# Questions and answers on a designed binder for a bacterial tyrosine phosphatase

Target: protein-tyrosine-phosphatase from Nitrospinota, MGPSKTIEICFVCLGNICRSPLAEGVFQHLVNSQKLQEKIIIDSAGTGNWHAGSPPDRRMESTARKKGVRLASIAQQFQPGDFRRYDLVIAMDRSNLQSLEYMCSPEVAEKKLKLFRSFDPQANGDLDVPDPYYGGQSGFEDVFEIVNRTCPQILEYIKTRF
Binder, starting design of 80 residues: QEKKEFHEAINDFLEELIKGQFDELKKKQPKLYKKFVKEVKELDKRLDKAKTEKEIEKIKKEFNKLENKIVVAYYKYFAQ

Folding the sequences together gives this model.
Amino acid sequence: MGPSKTIEICFVCLGNICRSPLAEGVFQHLVNSQKLQEKIIIDSAGTGNWHAGSPPDRRMESTARKKGVRLASIAQQFQPGDFRRYDLVIAMDRSNLQSLEYMCSPEVAEKKLKLFRSFDPQANGDLDVPDPYYGGQSGFEDVFEIVNRTCPQILEYIKTRF
Amino acid sequence: QEKKEFHEAINDFLEELIKGQFDELKKKQPKLYKKFVKEVKELDKRLDKAKTEKEIEKIKKEFNKLENKIVVAYYKYFAQ
Repeated sequence: MGPSKTIEICFVCLGNICRSPLAEGVFQHLVNSQKLQEKIIIDSAGTGNWHAGSPPDRRMESTARKKGVRLASIAQQFQPGDFRRYDLVIAMDRSNLQSLEYMCSPEVAEKKLKLFRSFDPQANGDLDVPDPYYGGQSGFEDVFEIVNRTCPQILEYIKTRF
Repeated sequence: QEKKEFHEAINDFLEELIKGQFDELKKKQPKLYKKFVKEVKELDKRLDKAKTEKEIEKIKKEFNKLENKIVVAYYKYFAQ
């Protein structure tokens, strides 16, 4: 970590009830375990707004809770102006990334936008965190495993870059 | 039950398309908007006819792709 600067990061998916709340929760858990919660501020948001105001999807919350991870987010829509606030905006899939790219300049995108699974050591060419909402079979467990193994790499990236 | 819940999800999204987040897309790109509404309704009709889990899973994947496509189009035309 660089000097005493607070770093703000936002995870972004479609609905902000499954994937990005989980990323927020897992990352918060990791940041807390390393006592970095005063230096790293974590939010999540969605590109869609039809779940705004909702807590995390009950199935995602249940999956996370069984692994000791608390999900406390309230769904919100990501706004173009949020790029001024966040140092890092991490899209959960390529469609989320494409939507976010329309909200900022190429220079801001290069500096601040990342694709979540670009940090996944086991991505194997698949850079999308799958959307479990419509009932993929073990979808919530699969999403948890992807997010859980990827978040440490994101933390190391933040420590090195900032 | 899964089929019924998925029908409800499609109808909820269609309602958002008609009078929710995507109202500006309707105003700015009416032909594209009408195409999206038609595509969502067509998936719903295919779901009515689907008889196997494999068919339903295919429709879910197509609907998820369509949702994302519509959201991307919204930002392409609204955020500019």

No laboratory binding data stand behind this document; every structure and every outcome in it is computed.

## 1. E16F, F63M, E67Q and Y75F

Problem: The starting design is the first reference. In it, binder E16 packs on target W50, and F63 packs on Y134. E67 hydrogen-bonds to Y134 and packs on it. Y75 packs on T47, S99, Y102 and M103, and hydrogen-bonds to Q77 and to the backbone of T47. Is a mutant with all four substitutions predicted to hold the target more firmly than the reference does?

Solution: No, just as firmly, by prediction, so the reference stays. F16 still packs on W50 and M63 on Y134. Q67 keeps its Y134 contacts and adds W50. F75 keeps only T47 and M103, since phenylalanine has no hydroxyl to hydrogen-bond with. Q21 also loses its contacts with N49. Gains and losses probably offset each other, but the set can't say which substitution does what.

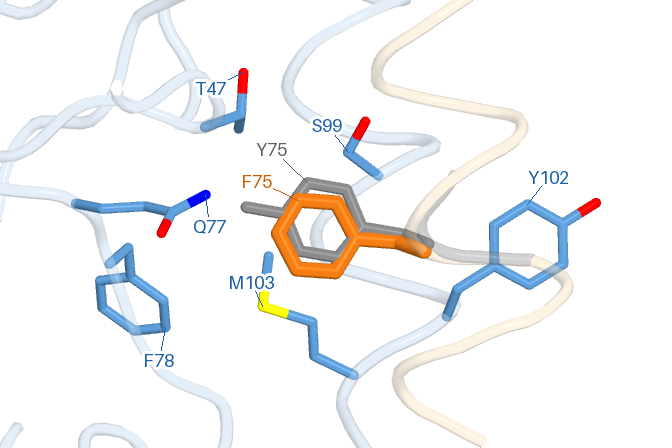
Close-up of Y75F, with the old side chain in gray, the new one in orange and target residues T47, Q77, F78, S99, Y102 and M103 in blue. In every panel, a dashed line is a polar contact in that particular model; the description keeps to bonds found in a majority of the models.

## 2. Q21F, F63M and E67M

Problem: In the reference, Q21 on helix 2 hydrogen-bonds to the backbone of T47 and N49 and packs on N49. F63 packs on Y134, while E67 packs on and hydrogen-bonds to that same tyrosine. Is this mutant predicted to be better, worse or the same for binding the target?

Solution: The same, as far as the model can tell, and the reference is kept. F21 packs on G48, N49 and Q77, replacing polar contacts with surface contact. M67 packs on W50 and Y134, but M63 finds no lasting partner and N64 loses its hydrogen bond to D131. The likely reading is a trade of polar for greasy contacts with no net gain.

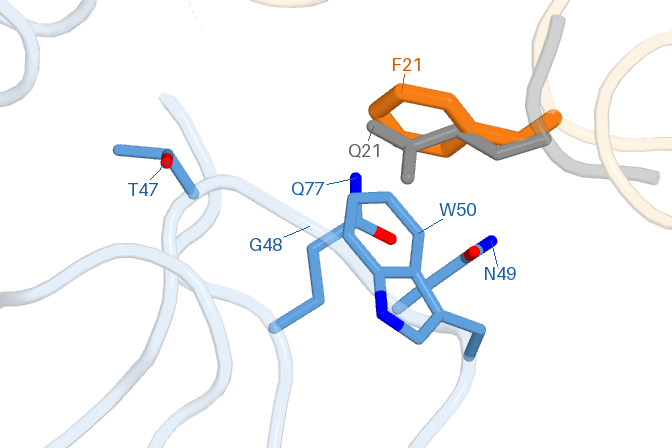
Close-up of Q21F beside target residues T47, G48, N49, W50 and Q77.

## 3. A9L, E67Y, V72L and K76V

Problem: A9 only grazes Y134 in the reference. E67 packs on and hydrogen-bonds to Y134, V72 packs on S95, Q98 and Y102, and K76 packs on Y102. Should we expect the four substitutions to leave predicted binding intact, or to change it?

Solution: Change it, much for the worse, in the prediction. The reference stands. The model no longer places this mutant reliably on the target, so there are no new contacts to read. Three of the four substitutions add bulk, which may crowd the interface, but nothing here separates them.

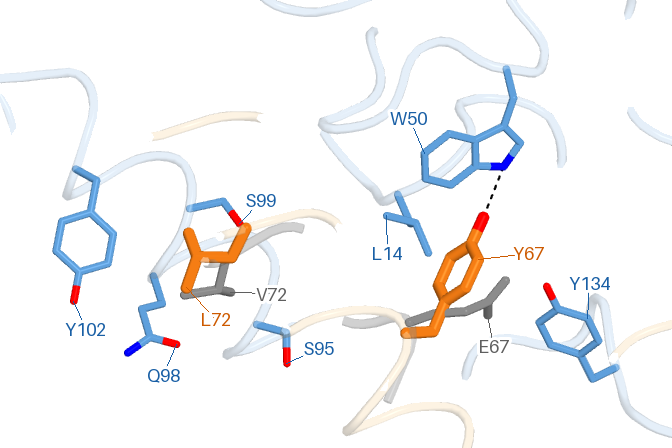
Close-up of E67Y and V72L with target residues L14, W50, S95, Q98, S99, Y102 and Y134.

## 4. F13E, F22K and E67F

Problem: Two phenylalanines, F13 on helix 1 and F22 on helix 2, pack on target W50 in the reference. E67 on helix 4 packs on and hydrogen-bonds to Y134. If this mutant were made, would it be expected to lose grip on the target?

Solution: Yes, its grip is predicted to loosen greatly, and the reference is unchanged. E13 still reaches W50 and hydrogen-bonds to Y134, but K22 has no lasting contact and F67 merely brushes Y134. F63 loses Y134, and Q21 loses N49. Charged side chains are probably poor replacements for aromatic ones against a tryptophan, though the three substitutions are not tested apart.

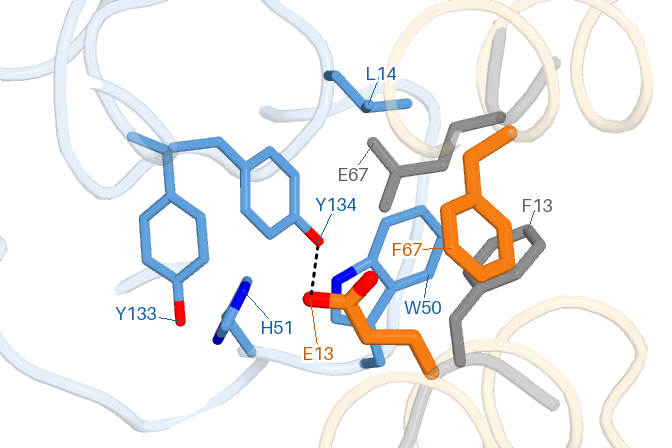
Close-up of F13E and E67F with target residues L14, W50, H51, Y133 and Y134.

## 5. N64K, V71E and V72K

Problem: All three positions are on helix 4. In the reference, N64 hydrogen-bonds to D131, V71 packs on L14, T47 and W50, and V72 packs on S95, Q98 and Y102. Does the mutant hold the target more firmly than the reference, according to the model?

Solution: No, far less firmly, according to the model, and the reference remains. The predicted complex is too uncertain to give new contacts. The likeliest reason is that E71 and K72 put charges where two small greasy side chains had been packing.

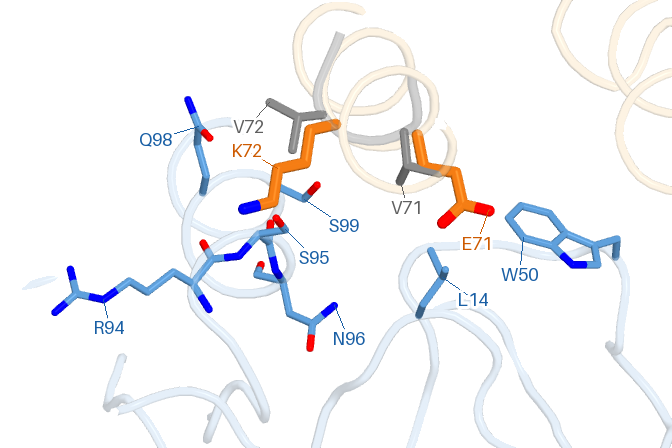
Close-up of V71E and V72K, with the mutant laid onto the earlier design's pose, and target residues L14, W50, R94, S95, N96, Q98 and S99.

## 6. K60S

Problem: K60 on helix 4 packs on Y134 in the reference and hydrogen-bonds to its backbone. This mutant carries a single substitution. Is it predicted to be better, worse or the same for binding?

Solution: The same, on the model's reckoning, so K60 stays in the reference. S60 still packs on Y134 but drops the hydrogen bond, as a much shorter side chain might. Elsewhere, E16 gains a hydrogen bond to N49. The lysine's reach and charge therefore seem dispensable here.

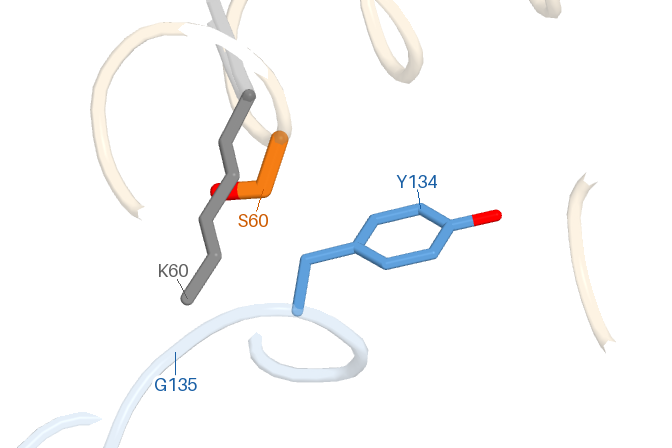
Close-up of K60S with target residues Y134 and G135.

## 7. F63Y, N68P, V72K and Y74H

Problem: F63 packs on Y134, N68 on S95, and V72 on S95, Q98 and Y102. Y74 has no lasting contact with the target. Should we expect these helix 4 substitutions to leave predicted binding intact, or to change it?

Solution: Change it, and severely for the worse, by prediction. The reference is retained. The model offers no trustworthy placement, so the new side chains can't be assigned contacts. Proline disfavors the middle of a helix, and K72 again brings charge to a greasy position; either could contribute.

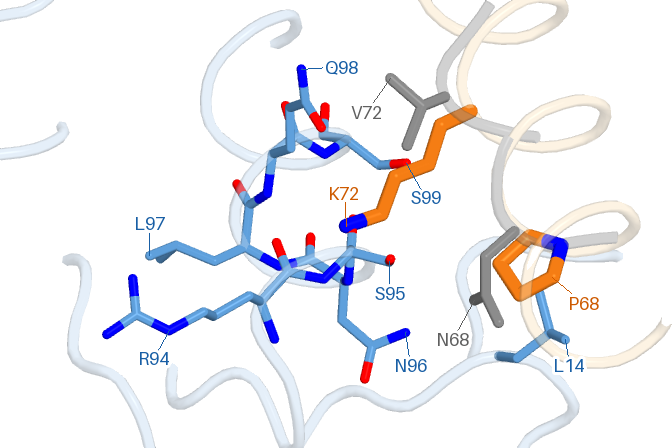
Close-up of V72K and N68P, with the mutant laid onto the earlier design's pose, and target residues L14, R94, S95, N96, L97, Q98 and S99.

## 8. N64Q, N68V and V72L

Problem: The same helix is changed again. In the reference, N64 hydrogen-bonds to D131, N68 packs on S95, and V72 packs on S95, Q98 and Y102. Would this mutant be expected to lose grip on the target?

Solution: No, its predicted grip stays the same, and the reference is not replaced. Q64 hydrogen-bonds to D131, including its backbone, and packs on D131 and Y134. V68 only grazes L14 and S95. L72 packs on S95, Q98 and S99, giving up Y102, while Q21 gains a hydrogen bond to Q77. Position 72 probably tolerates leucine because it is still greasy and uncharged.

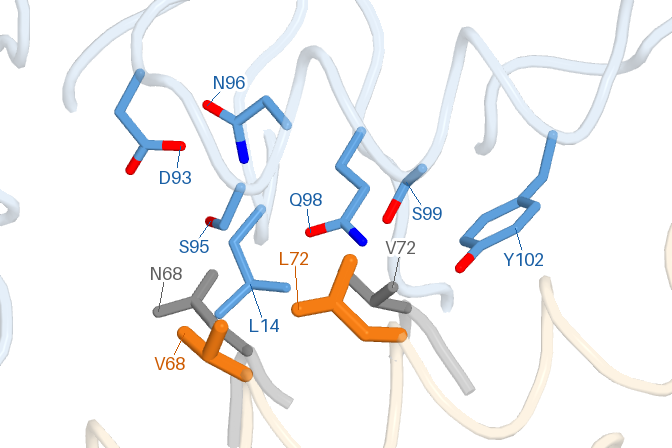
Close-up of V72L and N68V with target residues L14, D93, S95, N96, Q98, S99 and Y102.

## 9. F6N, E16R and N64D

Problem: F6 and E16 are on helix 1, where they pack on Y134 and W50 respectively. N64 on helix 4 hydrogen-bonds to D131. Does the model expect this mutant to bind more firmly than the reference?

Solution: No, much less firmly, in the model's view, and the reference holds. With no reliable pose, new contacts can't be described. One plausible cause is D64, which would set a negative charge near the target's own D131, but F6N and E16R may matter as much.

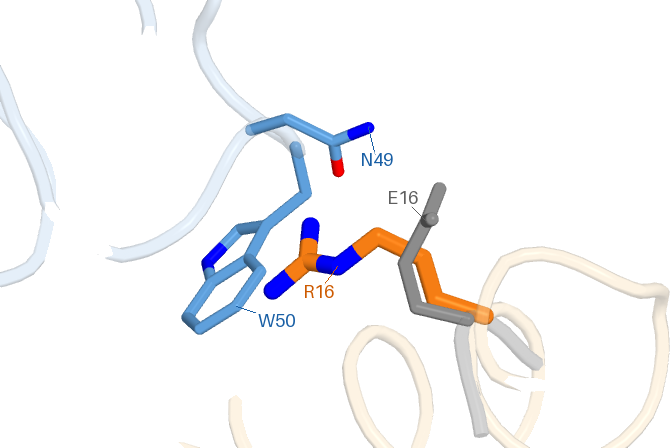
Close-up of E16R, with the mutant laid onto the earlier design's pose, and target residues N49 and W50.

## 10. K60Q

Problem: K60 is still in the reference, packing on Y134 and hydrogen-bonding to its backbone. Here it alone becomes glutamine. Is the mutant predicted to be better, worse or the same?

Solution: The same, by prediction, so the reference keeps K60. Q60 retains both the packing and the backbone hydrogen bond, and E16 gains a hydrogen bond to N49. A neutral polar side chain seems to do the lysine's job, which suggests that the positive charge adds little.

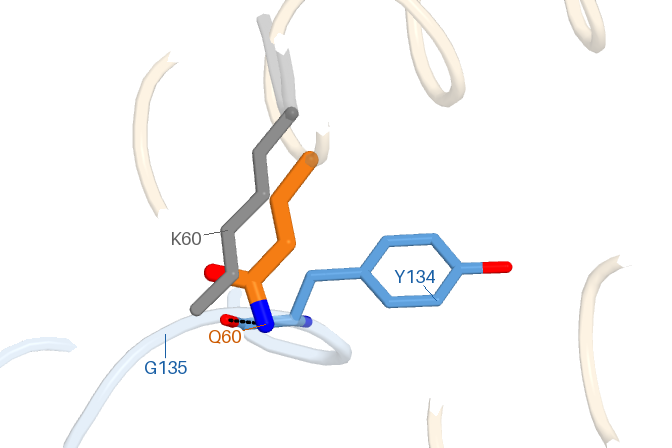
Close-up of K60Q with target residues Y134 and G135.

## 11. E67Q

Problem: E67 packs on Y134 and hydrogen-bonds to it. Glutamine is nearly the same size but carries no charge. Should we expect this one substitution to leave predicted binding intact, or to change it?

Solution: Change it, for the better, in the prediction. E67Q is carried forward into a new reference. Q67 leaves Y134 and packs on W50 instead. E16 gains a hydrogen bond to N49, and Q21 gains one to Q77 while losing the one to the backbone of N49. Removing a negative charge beside an aromatic residue probably helps.

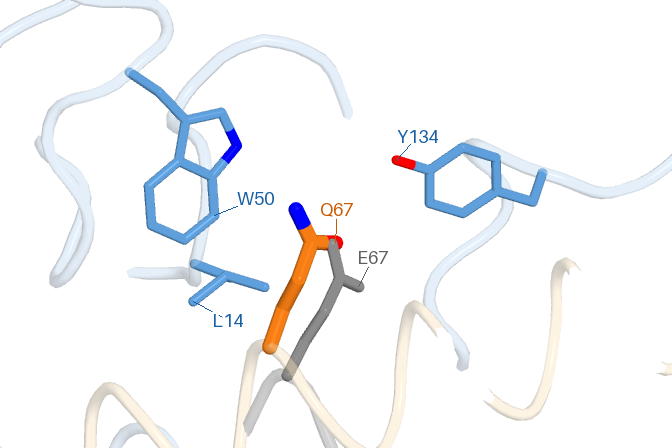
Close-up of E67Q with target residues L14, W50 and Y134.

## 12. F6M, A9S and K60G

Problem: In the new reference, F6 and K60 both pack on Y134, and A9 has no lasting contact. If the three substitutions were made together, would the mutant be expected to lose grip on the target?

Solution: No, its grip is predicted to tighten. All three substitutions join E67Q in the reference. M6 still packs on Y134, S9 lightly touches Y133 and Y134, and G60 barely meets Y134. E57 now packs on G135. Trimming position 60 may make room near Y134, but the three substitutions share the credit.

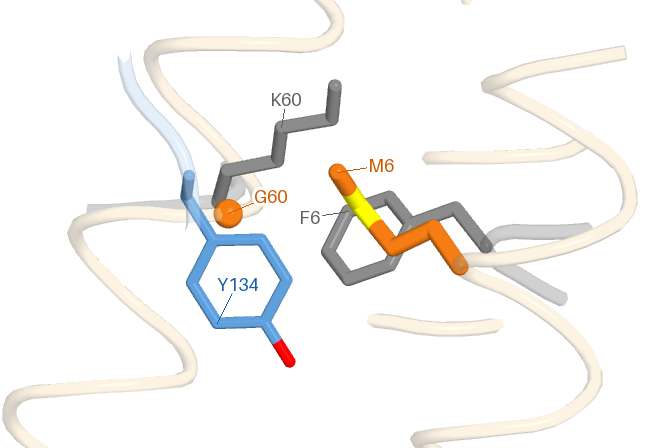
Close-up of F6M and K60G with target residue Y134.

## 13. Y33H, N64Q and F78A

Problem: Y33 on helix 3 and F78 on helix 4 have no lasting contact with the target in the reference. N64 hydrogen-bonds to D131 and packs on D131 and Y134. Is this mutant predicted to bind more firmly?

Solution: No, just as firmly, says the prediction, and the reference is unchanged. Q64 keeps every N64 contact and adds a hydrogen bond to the backbone of D131. H33 and A78 remain without lasting contacts. Q21 shifts toward the backbone of N49 and loses Q77, while E16 loses N49. These small exchanges probably cancel out.

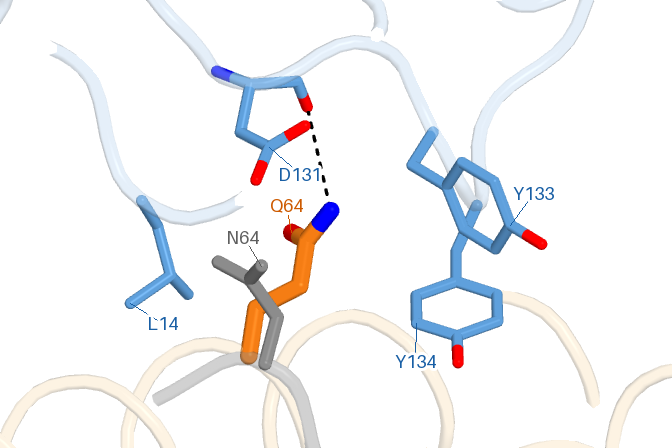
Close-up of N64Q with target residues L14, D131, Y133 and Y134.

## 14. E5N, Q67M and V72K

Problem: E5 has no lasting contact in the reference. Q67 packs on W50, and V72 packs on S95 and Q98. Is the mutant predicted to be better, worse or the same for binding the target?

Solution: Worse, the model predicts, so the reference stays. N5 still has no lasting contact. M67 packs on L14 and W50, and K72 packs on Q98 and Y102 and hydrogen-bonds to Q98. More contacts do not bring a better result here. A plausible reason is the cost of burying lysine's charge, though Q67M could also contribute.

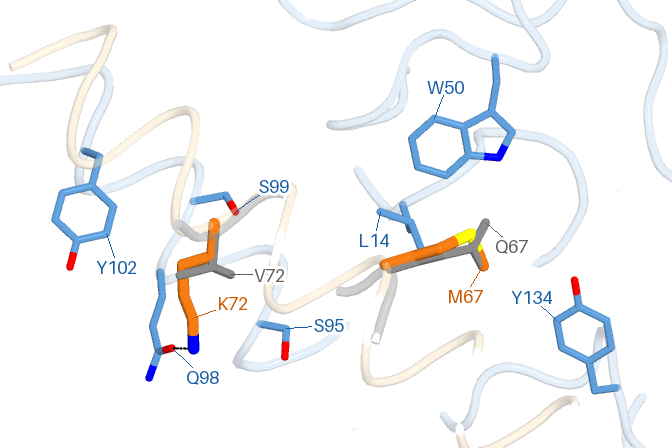
Close-up of V72K and Q67M with target residues L14, W50, S95, Q98, S99, Y102 and Y134.

## 15. N64Q

Problem: This time N64Q stands alone. N64 hydrogen-bonds to D131 and packs on D131 and Y134. Should we expect the longer side chain to leave predicted binding intact, or to change it?

Solution: Leave it intact, by the model's estimate, and N64 remains in the reference. Q64 has exactly the same contacts. Both side chains are neutral amides, so the extra length probably makes little difference.

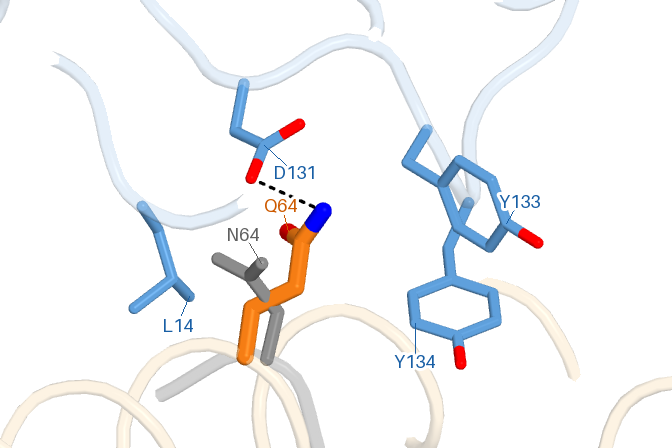
Close-up of N64Q with target residues L14, D131, Y133 and Y134.

## 16. Q1N, Y33H, F63L and N64Q

Problem: Q1 in the leading loop and Y33 have no lasting contact in the reference. F63 packs on Y134, and N64 hydrogen-bonds to D131 and packs on D131 and Y134. Would this mutant be expected to lose grip?

Solution: No, its grip is predicted to tighten, and all four substitutions enter the reference. L63 still packs on Y134, Q64 keeps the N64 contacts, and N1 and H33 stay clear of the target. S9 gains a hydrogen bond to Y134, and F22 now packs on N49. N64Q alone changed nothing, so the smaller, still greasy L63 may help, but no mutant isolates it.

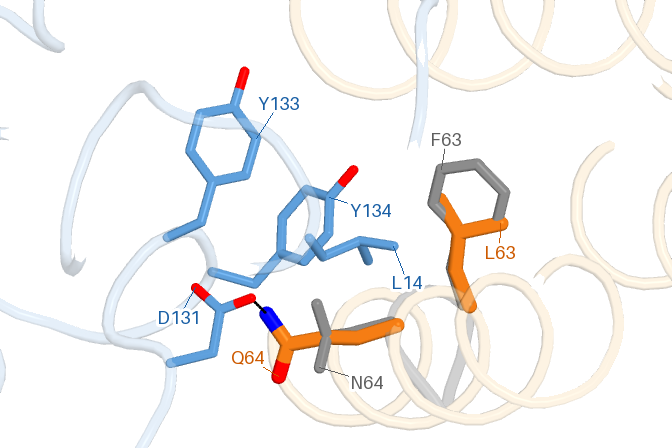
Close-up of N64Q and F63L with target residues L14, D131, Y133 and Y134.

## 17. V72I

Problem: V72 packs on S95 and Q98 in the current reference. Isoleucine is slightly larger and equally greasy. Does the model expect V72I to hold the target more firmly?

Solution: No, just as firmly, in the model's estimate, so V72 stays. I72 packs on S95 and Q98 and adds Y102. The extra contact brings no predicted benefit, perhaps because valine already fills the site well enough.

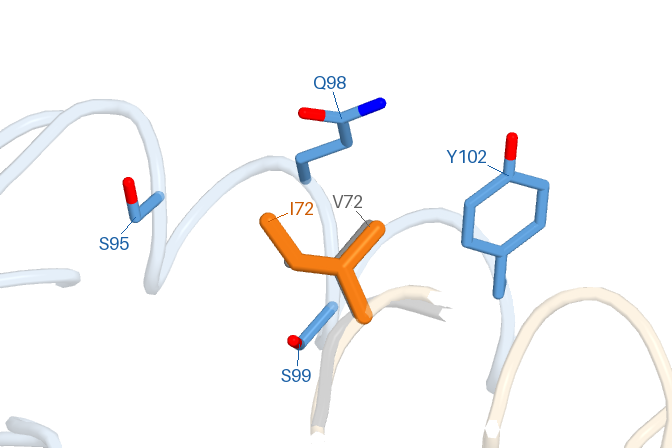
Close-up of V72I with target residues S95, Q98, S99 and Y102.

## The final design

The best design is the reference left by mutant 16. It carries Q1N, F6M, A9S, Y33H, K60G, F63L, N64Q and E67Q, and is predicted to bind far better than the starting design.

Final binder: NEKKEMHESINDFLEELIKGQFDELKKKQPKLHKKFVKEVKELDKRLDKAKTEKEIEKIGKELQKLQNKIVVAYYKYFAQ

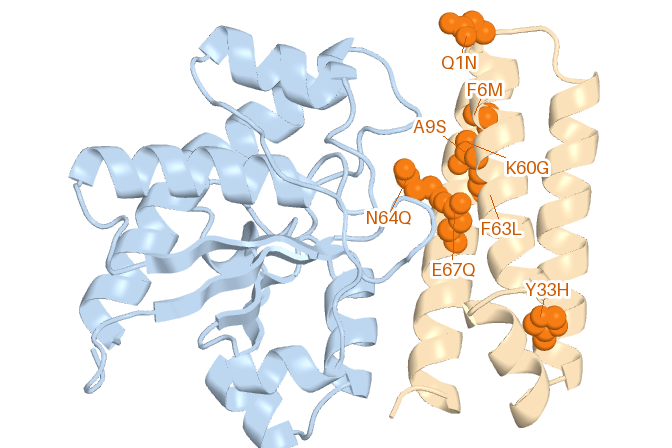
The whole final complex, with the target in pale blue, the binder in pale orange and the side chains that differ from the start as orange spheres.

## What this target wants from a binder

The predictions favor a helix 4 that is greasy where it meets the target's L14, W50, S95 and Q98. V71 and V72 serve there. Position 72 accepts valine or isoleucine, and leucine in one mixed set, but all three sets with lysine there fare worse. V71E appears only in a failing set, so the warning against charge at 71 is weaker.

Target W50 is met by F13, F22 and Q67. Keeping the two phenylalanines looks prudent, since the one set that charges both is predicted to do far worse. At 67, neutral glutamine is the clearest single gain; the sets with tyrosine or phenylalanine there do badly, but other substitutions came with them.

Target Y134 accepts medium-sized greasy side chains, M6 and L63 in the final design. Position 60 needs no lysine: serine and glutamine do equally well, and glycine belongs to an improved set. At 64, a neutral amide, N or Q, suits D131; aspartate is best avoided, though only a mixed set tests it.

Around N49 and Q77, polar E16 and Q21 supply hydrogen bonds, yet sets with phenylalanine at either position bind as well in the model. Y75 makes many contacts, but Y75F in a mixed set costs nothing overall, so its hydroxyl is not proven essential. Proline at 68 is a poor bet within a helix. Above all, a longer contact list does not guarantee a better prediction.